# An antibody Fv against a NIPSNAP domain-containing protein

The starting design is an antibody Fv whose heavy and light chains sit across a short loop and the neighboring helices of a NIPSNAP domain-containing protein from Actinomycetes. Nothing here is measured: the structures and outcomes all come from computational prediction.

Target, possibly one domain of the full protein: MSMIKIKVSRVRPEKVDRLKAWLAEGMRRADEIRETFVNEGVTHEQGLLLSTADGPVFVYVVECADYEAAAKAFRDSPFPIDAEHKAVLAEVLDGEVEAPLLLDVRL

Starting design: VH: QVQLVQSGAEVKKPGASVKVSCKASGYTFTDHAINWMRQAPGQGLEWMGWINPDSRVTKYADKFQGRVTFTLDTSISTAYMELSRLRSDDTAVYYCARQSSTSNDLDYWGQGTLVTVSS VL: DVVMTQSPLSLPVTLGQPASISCRSSQSPSFDDSIAFLHWYLQKPGQSPQLLIYKASNRASGVPDRFSGSGSGTDFTLKISRVEAEDVGVYYCMQTLRYPFTFGQGTKLEIK

Numbering is sequential along each chain, with no antibody scheme applied. Binder residues are labeled heavy or light, and all others belong to the target.

The target loop P78–F79–P80 lies against heavy A33, W50 and Q99 and light Y99 and F101. Around it, the heavy chain reaches E35, N39 and K72, while the light chain covers R18, W22, E25 and E84. Each mutant is built on, and compared with, the best design so far, called the incumbent.

## The proline loop and its flanks

The first mutant combines heavy N104I with light I35P. Heavy N104 rests on A83, and light I35 on A87. Given these changes, the model expects improved binding, and the mutant becomes the incumbent.

Heavy I104 touches P80 as well as A83, light P35 has no lasting target contact, and heavy S101 loses its backbone hydrogen bond to K86. A nonpolar side chain plausibly suits the proline and alanine better than an amide does, though neither change is tested alone.

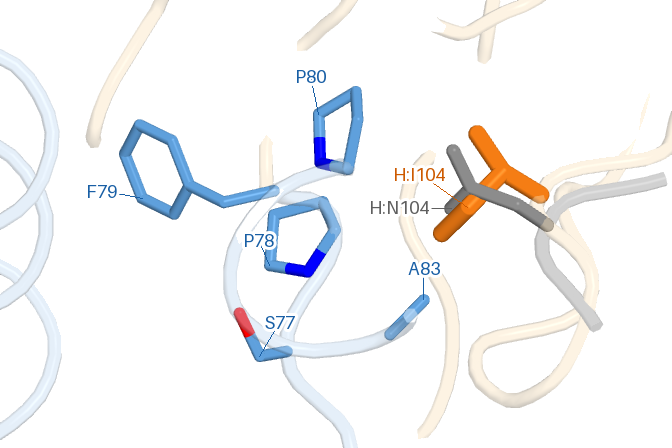
Heavy N104I beside target P78, P80 and A83, with the old side chain gray, the new one orange and target residues blue. Each close-up shows one of several predicted models, with close polar atoms joined by dashes; a bond that most other predictions lack is treated as absent in the text.

Next comes heavy D31L/I104L. Heavy D31 forms a salt bridge with K72 while lying near the similarly charged D76, and heavy I104 covers P80 and A83. It would seem that this pair leaves predicted affinity lower, so the incumbent stays.

Heavy L104 keeps both contacts and also touches P78, but heavy L31 only grazes K72 and D76. Losing the salt bridge may cost more than relieving the repulsion gains.

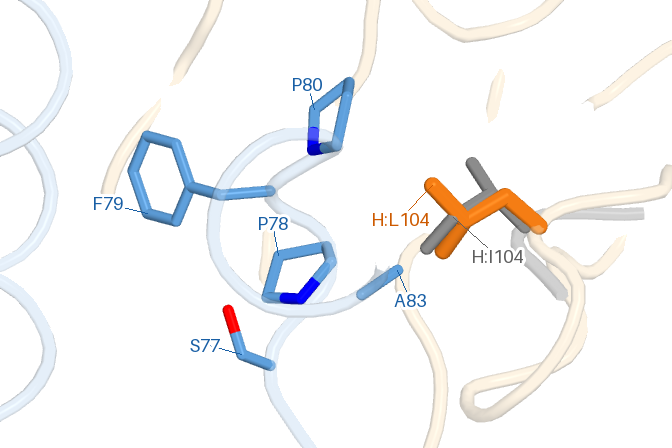
Heavy I104L beside target P78, P80 and A83.

## The light chain against the helices

Light T96S/L97R alters CDR-L3, where light T96 skims P80 and light L97 leans on E84. For this mutant, modelled affinity rises relative to the incumbent, and both changes carry forward.

Light S96 still only skims P80. Light R97 keeps the packing against E84 and forms salt bridges with E25 and E84, although R29 is close. Giving these acids a positive partner is the likeliest benefit, but a contribution from the serine cannot be excluded.

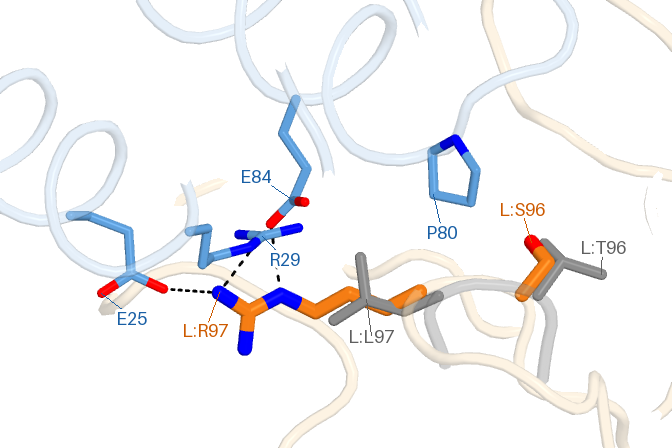
Light T96S/L97R with target E25, R29, P80 and E84.

Light R97N/R98H replaces that bridging arginine and its neighbor, which has no stable target contact. Here the model expects greatly diminished binding.

Light N97 hardly reaches P80 or E84, and light H98 remains unengaged. A short, neutral amide cannot replace the salt bridges, which probably explains part of the drop. The histidine may also act indirectly.

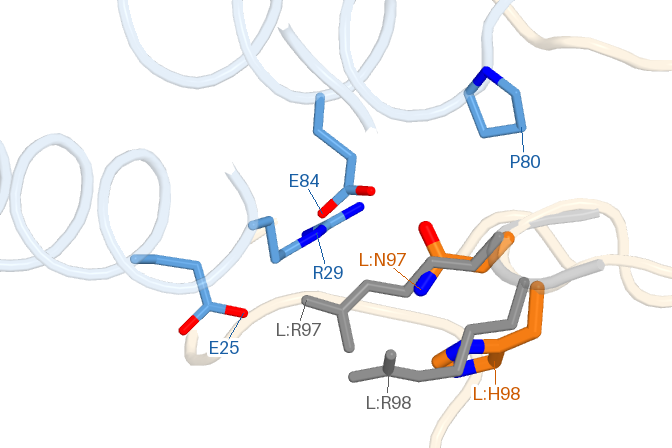
Light R97N/R98H with target E25, R29, P80 and E84.

In light D32R/F37K, the outgoing aspartate pairs with R18 and the phenylalanine lies over A83 and E84. These changes appear to leave computed affinity far lower.

The model cannot place this mutant on the target with confidence, so its contacts are unknown. An arginine facing R18 could be repelled, and a lysine could be costly to bury where the ring sat, but both ideas are conjecture.

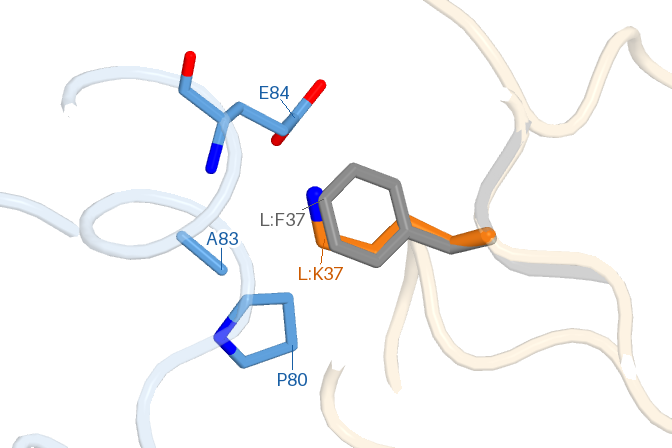
Light F37K laid onto the incumbent's pose, near target P80, A83 and E84.

## The target backbone at P78, A83 and E84

Heavy Q99F/I104W puts aromatic rings into CDR-H3. Heavy Q99 touches P78 and hydrogen-bonds to its backbone, while heavy I104 in this incumbent contacts P78, P80 and A83. For this mutant, predicted affinity falls sharply.

Heavy F99 keeps the packing without the hydrogen bond, and heavy W104 spreads over S77 through P80 and A83. Contacts shift elsewhere: heavy N52 leaves P78, and light F31 trades A21 and E25 for E84. The added bulk may disturb the whole fit, so broader contact at one position need not help.

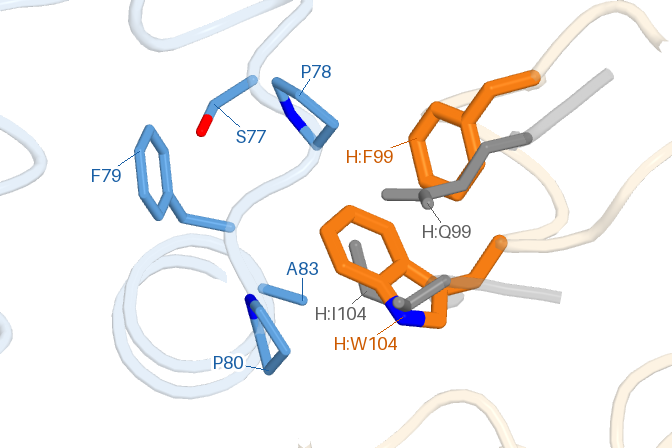
Heavy Q99F/I104W against target S77, P78, F79, P80 and A83.

Heavy S55D comes with light F37Y. Heavy S55 hydrogen-bonds to N39, and light F37 covers A83 and E84. Given this pair, the model expects weaker binding.

Light Y37 adds hydrogen bonds to the backbone of A83 and E84. Heavy D55 still touches N39 but no longer bonds to it, and heavy V57 loses its contact with V38. The heavy-chain losses may outweigh the new bonds, although the tyrosine's own effect is unresolved.

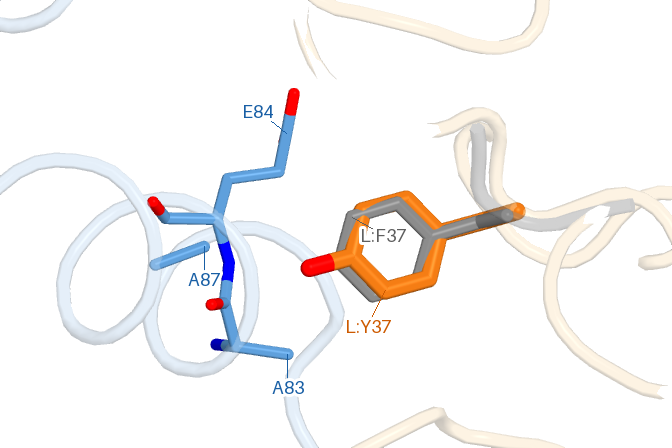
Light F37Y beside target A83, E84 and A87.

## The charged patches at R18, E25 and E84

Light D33G/R97L removes an aspartate that pairs with R18 near the acidic E91, along with the arginine bridging E25 and E84. It would seem that modelled affinity ends up lower.

Light G33 scarcely meets R18, though the backbone of light D32 gains a hydrogen bond to it. Light L97 retains only packing against E84. Both positions give up salt bridges, and either loss could be responsible.

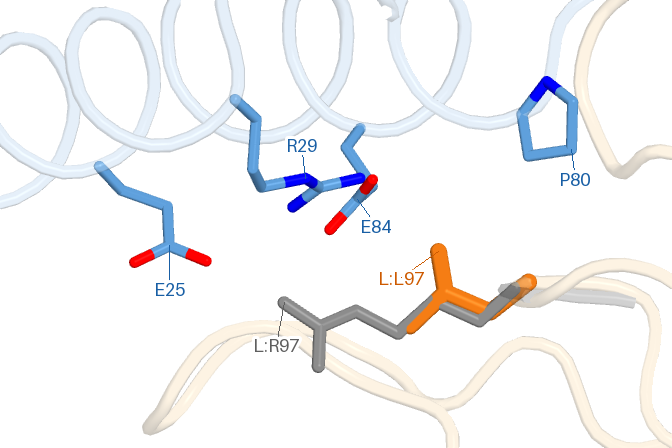
Light R97L with target E25, R29, P80 and E84.

Light S34T/R97N changes a serine that hydrogen-bonds to R18, together with the same bridging arginine. Relative to the incumbent, predicted affinity falls.

Light T34 preserves the bond to R18, and light N97 now hydrogen-bonds to E84 but forms no salt bridge. Every mutant that removes light R97 fares worse, whatever accompanies it, which suggests that positive charge matters here.

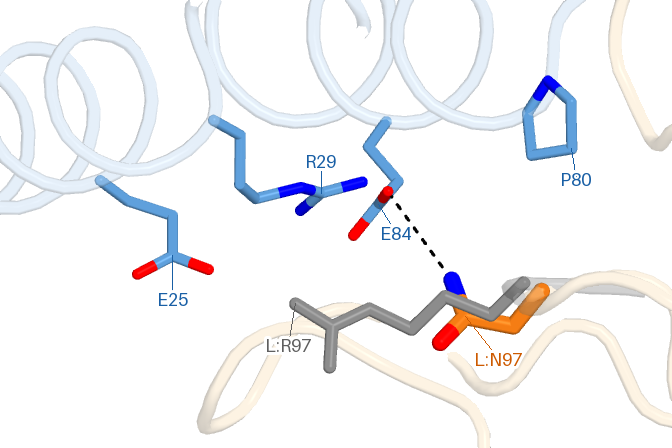
Light R97N with target E25, R29, P80 and E84.

## Around the stretch from R75 to P80

Heavy W50S is paired with light D33E. The tryptophan lies against P78 and F79, and the aspartate pairs with R18. With these changes, the model expects much weaker binding.

Heavy S50 makes no sustained contact, and heavy A33 and I104 come away from P78, even as heavy V57 and light Y99 pick up F79. Light E33 loses the salt bridge yet stays near E91. Removing the large ring probably loosens the packing around the loop, with poorer charge pairing as a further cost.

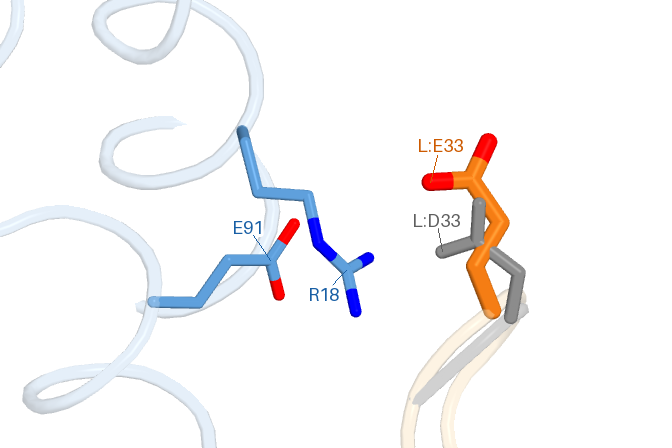
Light D33E with target R18 and E91.

Heavy A33K and light F101M alter residues that rest on P78 and P80, respectively. Together they appear to leave predicted affinity much lower.

No reliable pose emerges, so contacts cannot explain the result. A long, charged lysine may not fit the alanine's space, and methionine lacks the flat aromatic face that often packs well against proline.

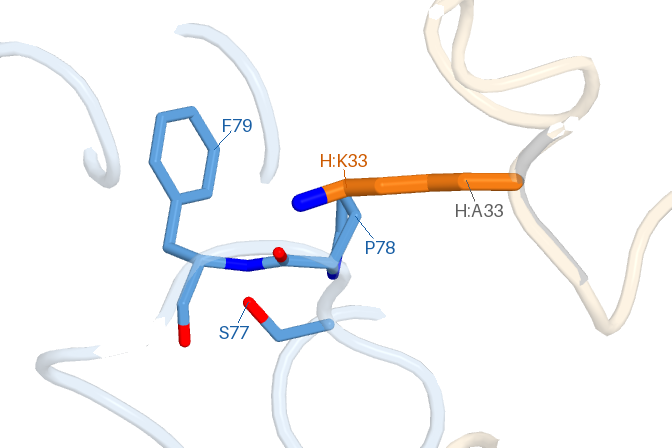
Heavy A33K laid onto the incumbent's pose, near target S77, P78 and F79.

Heavy S101D comes with light F101V. The serine touches D76 and hydrogen-bonds to the R75 backbone, while the phenylalanine meets P80. For this mutant, computed affinity drops.

Heavy D101 loses that bond and puts a negative charge beside D76, and light V101 no longer holds P80. Repulsion and lost packing are both plausible causes.

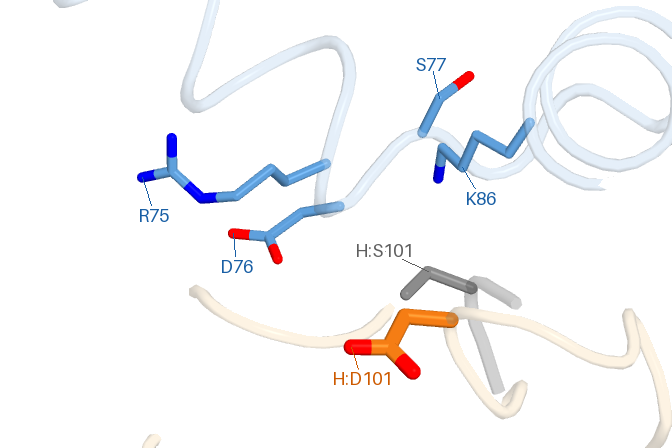
Heavy S101D among target R75, D76, S77 and K86.

Heavy V57Y/S101T replaces a valine lying on V38 and N39 and the serine bonded to the R75 backbone. Given these changes, the model expects essentially unaltered binding, and the incumbent is kept.

Heavy Y57 hydrogen-bonds to E35 and touches V38 and F79, while heavy T101 stays against D76 without the backbone bond. A gain may offset a loss, or both changes may matter little.

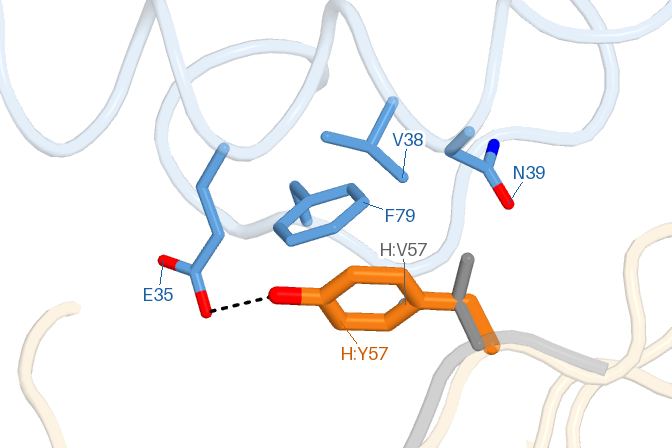
Heavy V57Y with target E35, V38, N39 and F79.

Heavy A33G/S101N changes the alanine on P78 and, again, the serine beside R75 and D76. This combination seems to leave modelled affinity lower.

Heavy G33 loses touch with P78, and heavy N101 hydrogen-bonds to D76 instead of the R75 backbone. The alanine's methyl group may fill a useful space, although the exchanged hydrogen bond could also contribute.

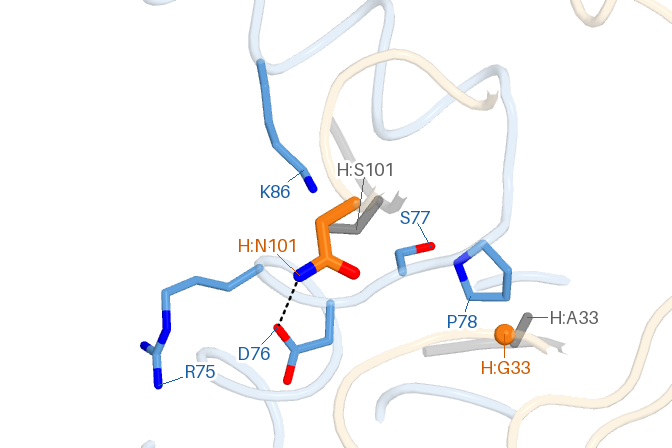
Heavy A33G/S101N with target R75, D76, P78 and K86.

## The heavy chain at K86 and the proline loop

Heavy S100D/T102D adds acids to CDR-H3, where heavy S100 has no regular target contact and heavy T102 just brushes A83. For this mutant, predicted affinity rises, and it becomes the incumbent.

Heavy D102 forms a salt bridge with K86, and the backbone of heavy S101 regains its hydrogen bond to that lysine. Heavy D100 stays out of contact. Engaging K86 is the likely benefit, though the two changes are not separated.

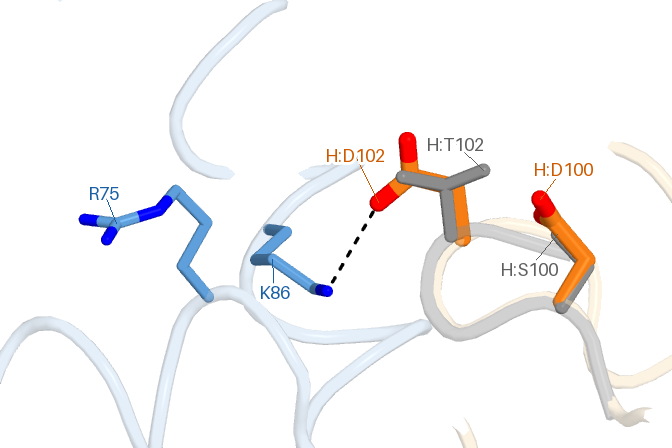
Heavy S100D/T102D with target R75 and K86.

Heavy W50L/Q99V replaces the ring on P78 and F79 and the glutamine bonded to the P78 backbone. Given this pair, the model expects diminished binding.

Both new side chains touch P78, but the tryptophan's contact with F79 and the glutamine's hydrogen bond are gone. Light Y99 gains its own bond to the P78 backbone, apparently without making up the difference.

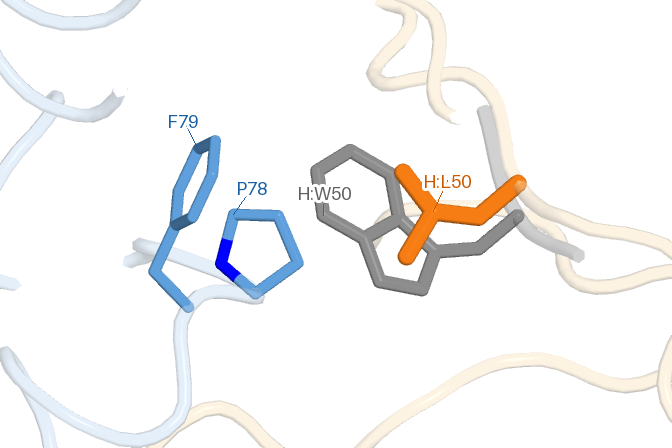
Heavy W50L beside target P78 and F79.

Heavy W50V/V57I changes the same tryptophan and the valine on V38 and N39. It would seem that predicted affinity is lower here too.

Heavy I57 keeps the valine's contacts, whereas heavy V50 falls short of the target and heavy Q99 stops packing against P78. Light Y99 picks up F79 and the P78 backbone. As with the other replacements of heavy W50, a smaller side chain probably leaves a gap that neighbors only partly fill.

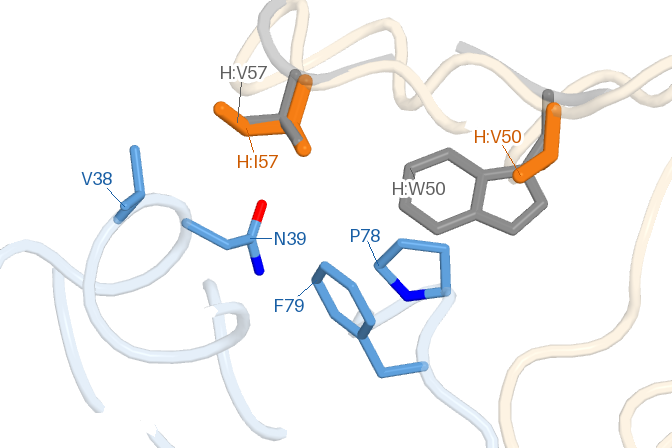
Heavy W50V/V57I with target V38, N39, P78 and F79.

## The whole interface

The best design carries heavy S100D/T102D/N104I and light I35P/T96S/L97R. It is predicted to bind far better than the starting design, and its interface is modelled with confidence.

Final design: VH: QVQLVQSGAEVKKPGASVKVSCKASGYTFTDHAINWMRQAPGQGLEWMGWINPDSRVTKYADKFQGRVTFTLDTSISTAYMELSRLRSDDTAVYYCARQDSDSIDLDYWGQGTLVTVSS VL: DVVMTQSPLSLPVTLGQPASISCRSSQSPSFDDSPAFLHWYLQKPGQSPQLLIYKASNRASGVPDRFSGSGSGTDFTLKISRVEAEDVGVYYCMQSRRYPFTFGQGTKLEIK

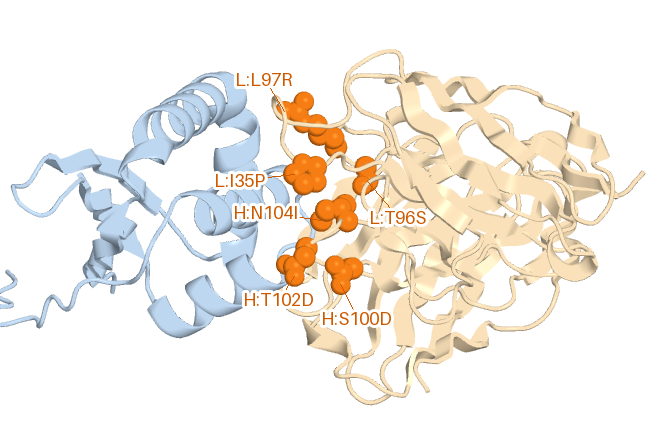
The final complex, with the target pale blue, the binder pale orange and side chains that differ from the start as orange spheres.

Because the changes come in pairs, preferences at single positions remain inferences. Around P78–F79–P80, the predictions favor close, mostly nonpolar packing: aromatic rings at heavy 50 and light 101, a small alanine at heavy 33, and a medium-sized hydrophobe such as isoleucine at heavy 104. They also favor keeping the hydrogen bonds from heavy S55 to N39 and from heavy Q99 to the P78 backbone, a small neutral residue at heavy 101, and light F37 over A83 and E84.

Around that core, they favor complementary charges: arginine at light 97 for E25 and E84, and aspartates at heavy 102 for K86, heavy 31 for K72, and light 32 and 33 for R18. They weigh against shrinking heavy W50, crowding the proline loop with bulky or charged side chains, giving up salt bridges, and adding like charges beside R18 or D76.